Reading a nanobody interface with FdhD, mutation by mutation

The target is the formate dehydrogenase accessory sulfurtransferase FdhD from Vibrionaceae, possibly one domain of it: TFKLIGFINQHQLSGGAVLVTSRASFEMVQKVASAGVEILFAISSATKMAVDLAERLNVTLVGHCRHGRADAYSHSERIVGML

The starting nanobody: QVQLVESGGGLVQAGDSLRLSCAASGRTSSNYFMGWFRQALGKEREFVAVIHWTEPIPYYTDSVKGRFTISRDNAKNTVYLQMNSLKPEDTAVYYCARSAAFYFGRRSSERFVDYWGQGTQVTVSS

Predicted starting complex, target first:
């Protein structure tokens, strides 16, 4: 988690990233994609619907982002080198 | 349904300190970001600082790093902004913000904010 937030802070992503405090939902993926945001991090897990949508909308979706952990669910190529 | 009430603003001189408080009320989960934005006259509202309830790693905009400190008291559902070494360019209305999501990037973060406070004026004279 420390490393991940520091990495986001140091890198100038063109669309940026969003971190959510809850499980990543379908609605949050829609909002993130419509805002042109490239990466969605969730402290908790993601719903199956959220993962499927993120795959379709070219959003990198990462879950379990706490205590130095991160599980990529879609489009993990964007976070190569972060981990 | 959530209310955010700021306090602690005022008129000070360059170099002074102020501490802002924001108390949250209403029925809420405990799993959220709280933080501060500010809006100077004639400018867009900009991000200042944010902290998460369970991961107490603060994040600051570059212009306030080393001078401002965000903290929270979970028992009181309150977040604080300690503002040291204040400069005239820190003059703004400071808004408390709460969100389930936080945007990191080059654009304005405010579109992901769920709840705003009424704002408190901070004026720093030279």
């Amino acid at each position: 988690t420390f490393k991940l937030i520091g990495f986001i802070n140091q890198h100038q992503l063109s669309g940026g990233a969003v971190l959510v405090t809850s499980r990543a939902s379908f609605e949050m993926v829609q909002k993130v994609a419509s805002a042109g945001v490239e990466i969605l991090f969730a402290i908790s897990s993601a719903t199956k619907m959220a993962v499927d949508l993120a795959e379709r909308l070219n959003v990198t979706l990462v879950g379990h982002c706490r205590h130095g952990r991160a599980d990529a669910y879609s489009h993990s190529e964007r976070i190569v080198g972060m981990l | 349904q959530v209310q955010l009430v700021e306090s602690g603003g005022g008129l000070v001189q360059a170099g002074d300190s102020l501490r802002l408080s924001c108390a949250a009320s209403g029925r809420t989960s405990s799993n959220y970001f709280m933080g501060w934005f500010r809006q100077a006259l004639g400018k867009e509202r900009e991000f200042v600082a944010v902290i998460h309830w369970t991961e107490p790693i603060p994040y600051y905009t570059d212009s306030v790093k080393g001078r401002f400190t965000i903290s929270r008291d979970n028992a009181k559902n309150t977040v604080y902004l300690q503002m040291n070494s204040l400069k005239p360019e820190d003059t703004a209305v400071y808004y408390c913000a709460r969100s389930a999501a936080f945007y990191f990037g080059r654009r304005s973060s405010e579109r992901f904010v769920d709840y705003w406070g009424q704002g408190t004026q901070v004026t720093v004279s030279s």

The site centers on a target strand, Ala17 to Val20, with Ser14 to Gly16 in the loop before it and Thr21 just after. One neighboring helix presents Ile5 and Ile8, and another presents Met28, Lys31 and Ala35, followed by Val37. The nanobody's CDR3 pairs its backbone with the strand, while CDR1 and CDR2 gather near Thr21. Numbering is sequential along each chain. All structures and binding outcomes here are computer predictions, not measurements.

The first design, A100V with F102H in CDR3, scores above the start. Ala100 only grazes the target, whereas Val100 hydrogen bonds through its backbone to target Thr21. His102 keeps phenylalanine's backbone bond to target Leu19, and binder Arg111 gains one to the backbone of Lys31. Better backbone pairing may explain the gain, though neither mutation is tested alone. This becomes the working design.

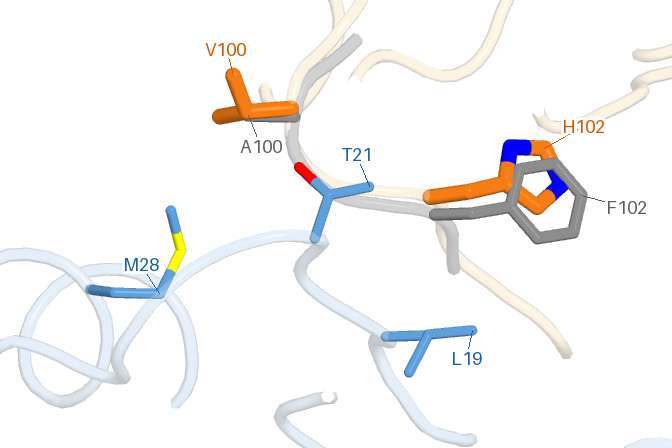
A100V and F102H near target Leu19, Thr21 and Met28, with old side chains gray, new ones orange and target residues blue. These views use one predicted model apiece and draw its polar contacts as dashes; a bond that most other predictions lack is treated as absent in the text.

R107E with R111Q, both in CDR3, scores far below the working design. Arg107 bonds to the backbone of target Ala35, and Arg111 engages Lys31, Ser34 and Ala35. Glu107 finds no stable contact, Gln111 only brushes the helix, and the pose shifts. Glutamate cannot donate to a backbone carbonyl as arginine can, which is a plausible part of the loss. Both mutations are dropped.

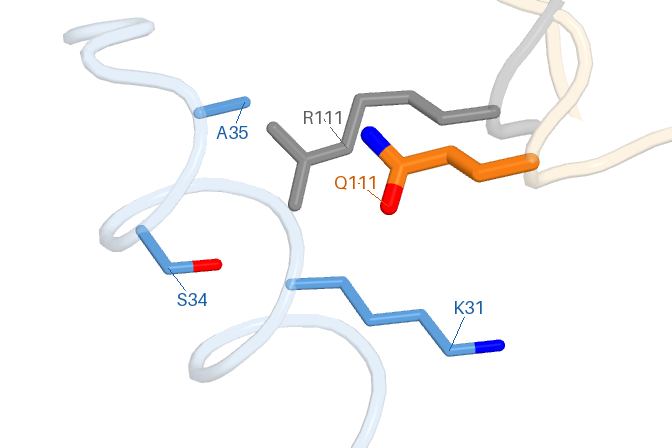
R111Q beside target Lys31, Ser34 and Ala35.

Y32T in CDR1 plus F112L in CDR3 is expected to hurt badly. Position 32 hardly meets the target either way. Phe112, however, lies against target Val18, Lys31, Val32, Ala35 and Val37, and leucine reaches only Val18. Binder Tyr103 and Arg111 also lose hydrogen bonds. The likely reading is that this largely hydrophobic patch between strand and helix needs a broad side chain.

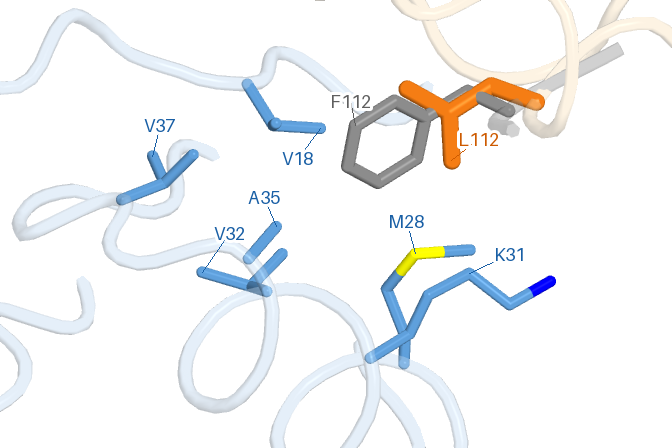
F112L among target Val18, Met28, Lys31, Val32, Ala35 and Val37.

Combining N31K in CDR1 with F104L in CDR3 underperforms severely in silico, and the nanobody cannot be placed reliably. In the working design, Asn31 hydrogen bonds to target Thr21, while Phe104 covers Leu4, Ile5 and Leu19 and pairs its backbone with Ala17. With no trustworthy new contacts, I can't say which mutation is responsible.

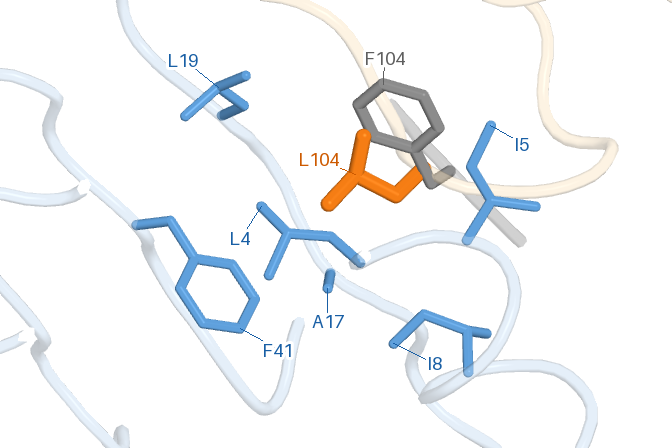
F104L near target Leu4, Ile5, Ile8, Ala17, Leu19 and Phe41.

F33L in CDR1, together with R111Q, scores below the working design. Phe33 rests on target Leu19 and Thr21, but the smaller leucine keeps only Thr21. Gln111 again lacks arginine's bonds to Lys31 and Ser34, and binder Phe112 again comes off Ala35. That repeat suggests Arg111 helps hold this part of CDR3 against the helix.

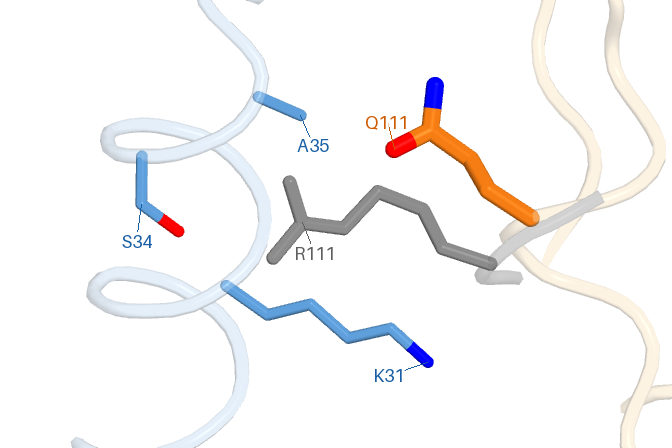
R111Q with target Lys31, Ser34 and Ala35.

Next come Y59N in CDR2 and Y103W in CDR3, which underperform in silico. Asn59 gives up tyrosine's contact with target Ile5. Trp103 keeps the bond to the Gly15 backbone and extends to Ala35, but binder Arg107 and Phe112 lose their own contacts with Ala35. The larger ring may be crowding its neighbors. The working design stands.

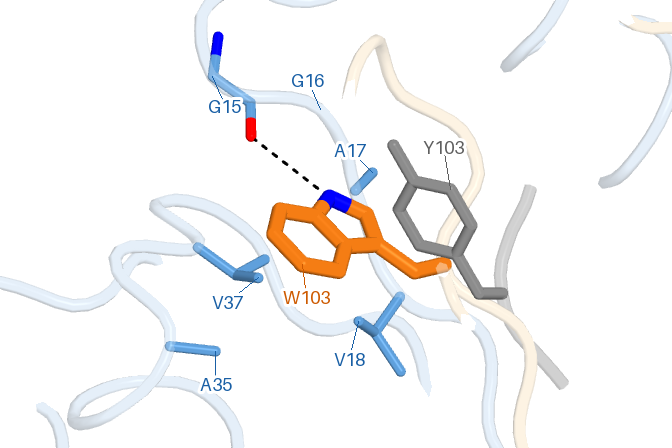
Y103W against target Gly15 to Val18, Ala35 and Val37.

Y59R paired with A101Y in CDR3 is expected to help. Arg59 still lies against target Ile5, so an aromatic ring is not required there. Ala101 touches only Met28, while Tyr101 spreads across Val18, Val20, Met28 and Lys31. Filling this space between strand and helix is the likeliest source of the gain, which comes even though binder Val100 loses its bond to Thr21. Both mutations join the working design.

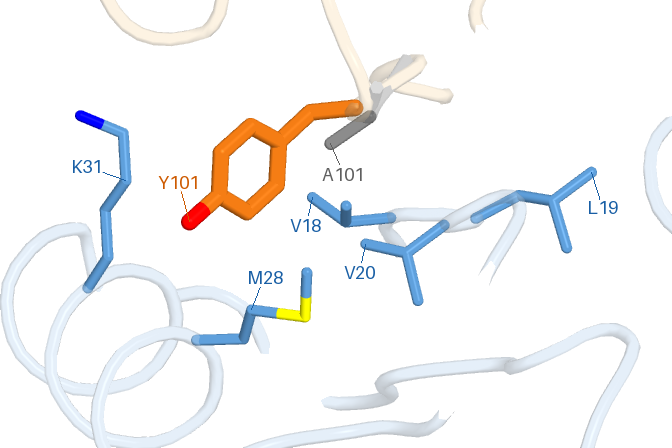
A101Y beside target Val18 to Val20, Met28 and Lys31.

With N31Y and R107Y, the design scores below that new baseline. Tyr31 keeps the backbone bond to target Thr21 and leans against it too. Arg107 links the backbones of target Ser14 and Ala35, whereas Tyr107 merely skims Ser14, and binder Tyr103 slips off Gly16. Arginine's long reach and multiple donors probably suit the bridging job better.

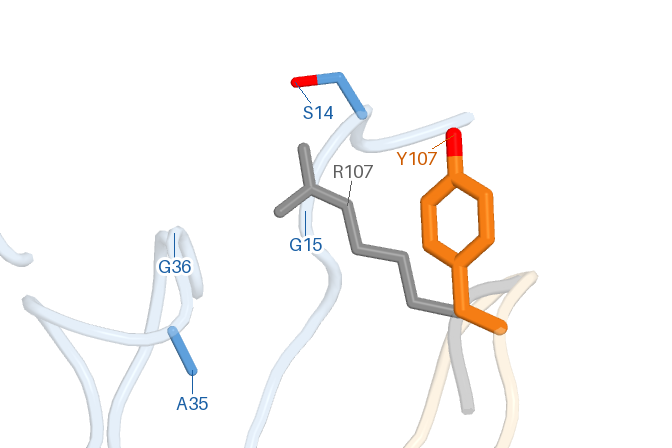
R107Y near target Ser14, Gly15, Ala35 and Gly36.

V100W and R106L, both in CDR3, are expected to hurt greatly, and no dependable complex emerges. Val100 sits lightly by target Leu19 to Thr21 and Met28, and Arg106 by Gln12 to Ser14. These faint contacts do not explain the result, although tryptophan may simply not fit.

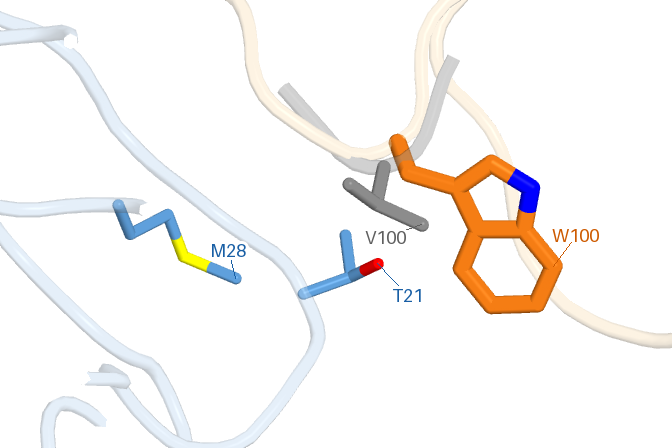
V100W next to target Thr21 and Met28.

V100P with R111S also scores far below the working design, again with an uncertain placement. Proline removes a backbone NH and constrains the loop just before it pairs with the target strand. Serine is probably too short to reproduce Arg111's hold on target Lys31 and Ala35. Either could be the problem, and neither is kept.

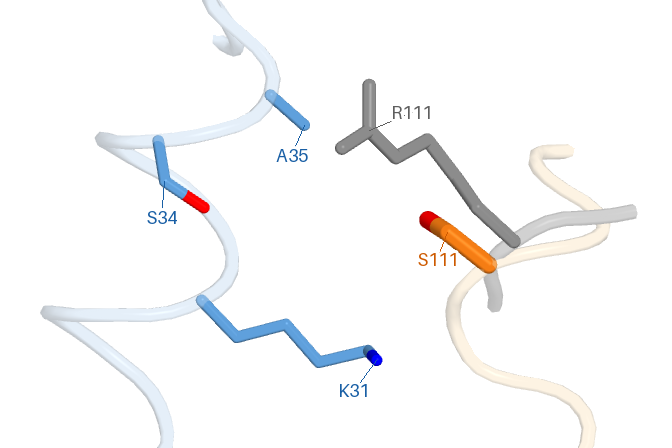
R111S laid onto the earlier design's pose, by target Lys31, Ser34 and Ala35.

P58I in CDR2 plus F104V outperforms the working design in silico. Position 58 has no lasting target contact before or after. Val104 loses phenylalanine's contact with target Ile8 but keeps Ile5 and the backbone bond to Ala17. Elsewhere, binder Asn31 switches from a backbone to a side-chain bond with Thr21, His52 gains a bond to Thr21, and Arg111 gains one to the Ser34 backbone. Valine favors strand geometry and removing proline may let CDR2 settle, but these are guesses. The ring at 104 is evidently dispensable here, so its loss alone may not explain the earlier N31K/F104L result. This is now the working design.

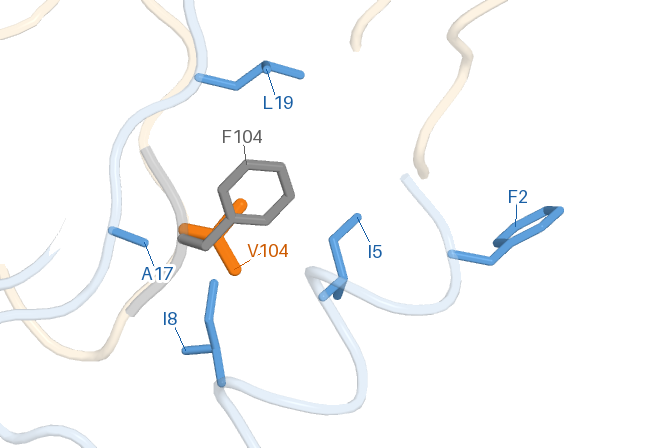
F104V among target Phe2, Ile5, Ile8, Ala17 and Leu19.

The CDR3 pair Y101F and F112E underperforms drastically in silico, leaving the binding mode unresolved. Both original rings contact target Val18 and Lys31. Y101F removes only a hydroxyl, while F112E puts a charge where the ring meets Val18, Val32 and Val37, making it the stronger suspect.

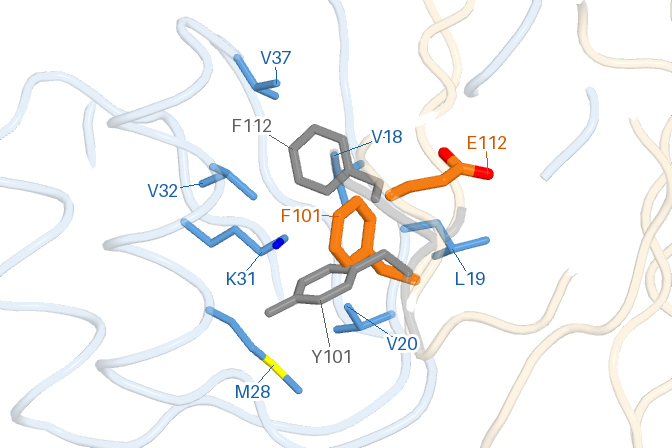
Y101F and F112E laid onto the earlier design's pose, near target Val18 to Val20, Met28, Lys31, Val32 and Val37.

R107K with R111Y is expected to do major harm, and it too yields no credible complex. The arginines bond to the target backbone, Arg107 at Ser14 and Ala35, and Arg111 at Lys31 and Ser34. Lysine keeps the charge but lacks the broad guanidinium group, and tyrosine has neither. The pairing leaves open whether lysine alone would be tolerated.

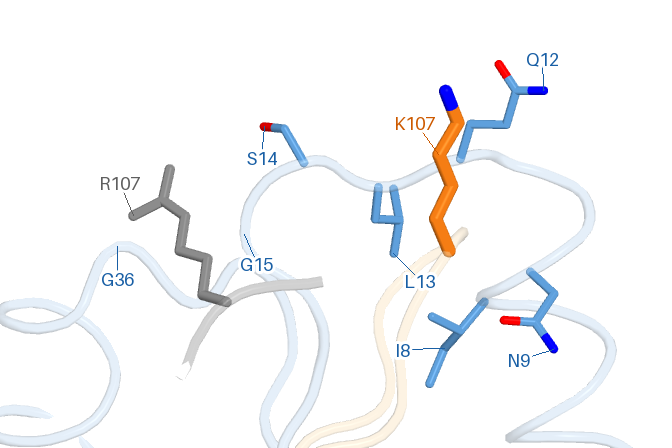
R107K laid onto the earlier design's pose, near target Ile8, Asn9, Gln12 to Gly15 and Gly36.

F33Y with I57V in CDR2 scores below the working design. Tyr33 stays on target Leu19 but loses Thr21, and the shorter Val57 no longer reaches Leu19. Both changes are chemically modest, which suggests a close fit around this end of the strand.

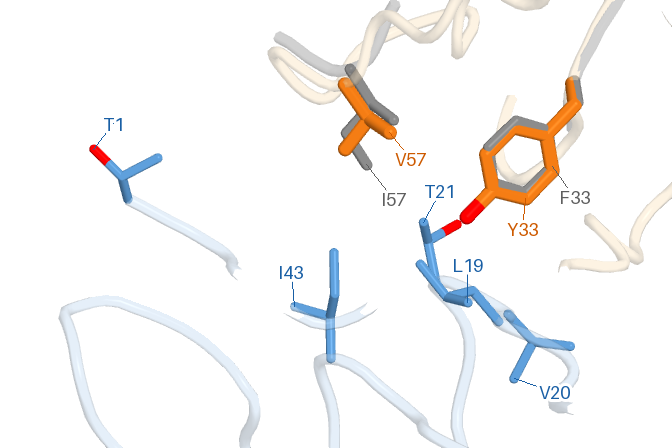
F33Y and I57V beside target Thr1, Leu19 to Thr21 and Ile43.

A design carrying N31G and Y103F is expected to hurt. Gly31 has no side chain to bond with target Thr21. Phe103 still covers Gly16, Val18 and Val37, but without the hydroxyl it loses the bond to the Gly15 backbone. Either missing hydrogen bond could account for the drop.

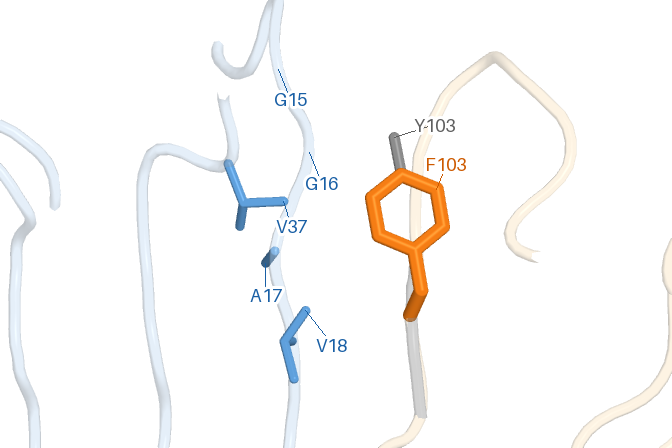
Y103F against target Gly15 to Val18 and Val37.

N31S with Y103K scores far below the working design, with no convincing placement. Serine shortens the side chain that reaches target Thr21, and lysine brings a flexible, charged group to the glycine and valine surface under Tyr103. Since the glycine/phenylalanine pair loses less, removing the ring is the more likely cause.

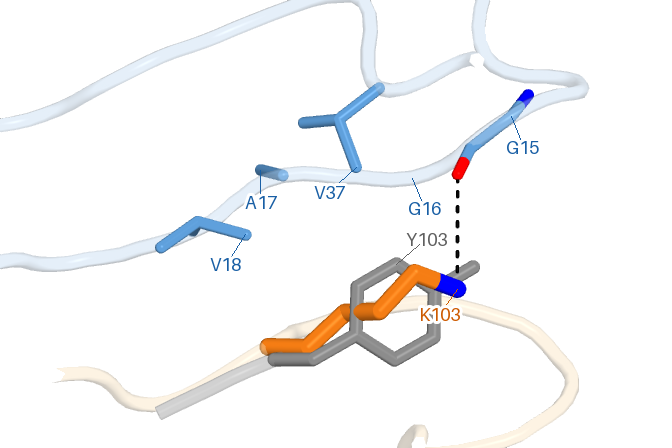
Y103K near target Gly15 to Val18 and Val37.

The best design overall carries P58I, Y59R, A100V, A101Y, F102H and F104V. It scores far above the start, with a confidently predicted interface: QVQLVESGGGLVQAGDSLRLSCAASGRTSSNYFMGWFRQALGKEREFVAVIHWTEPIIRYTDSVKGRFTISRDNAKNTVYLQMNSLKPEDTAVYYCARSVYHYVGRRSSERFVDYWGQGTQVTVSS

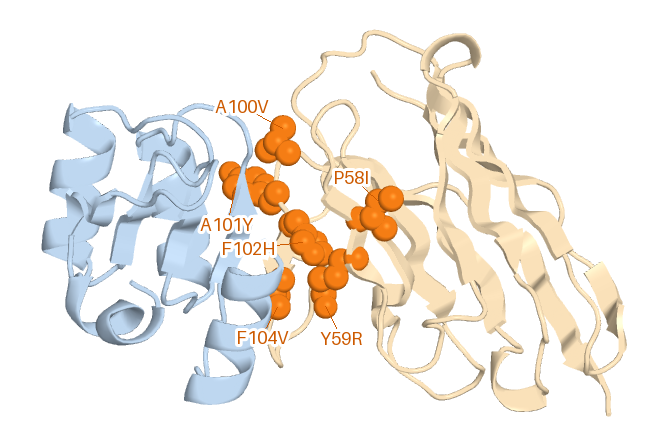
The final complex, target pale blue and binder pale orange, with side chains that differ from the start as orange spheres.

The predictions favor a CDR3 that pairs with target Leu19 and Ala17 through the backbone of binder positions 102 and 104, where histidine and valine serve well. Aromatics at 101, 103 and 112 cover the surface around target Val18, with Tyr103 also donating to the Gly15 backbone. Arginines are preferred at 107 and 111, where they reach the backbone of the target's loop and helix. Around target Leu19 and Thr21, the favored binder residues are Asn31, Phe33, His52 and Ile57, with a long side chain at 59 to reach Ile5.

Since every mutation comes with a partner, the cautions are inferences. The predictions argue against a smaller or charged residue at 112, lysine at 103, tryptophan or proline at 100, and replacing either of those arginines.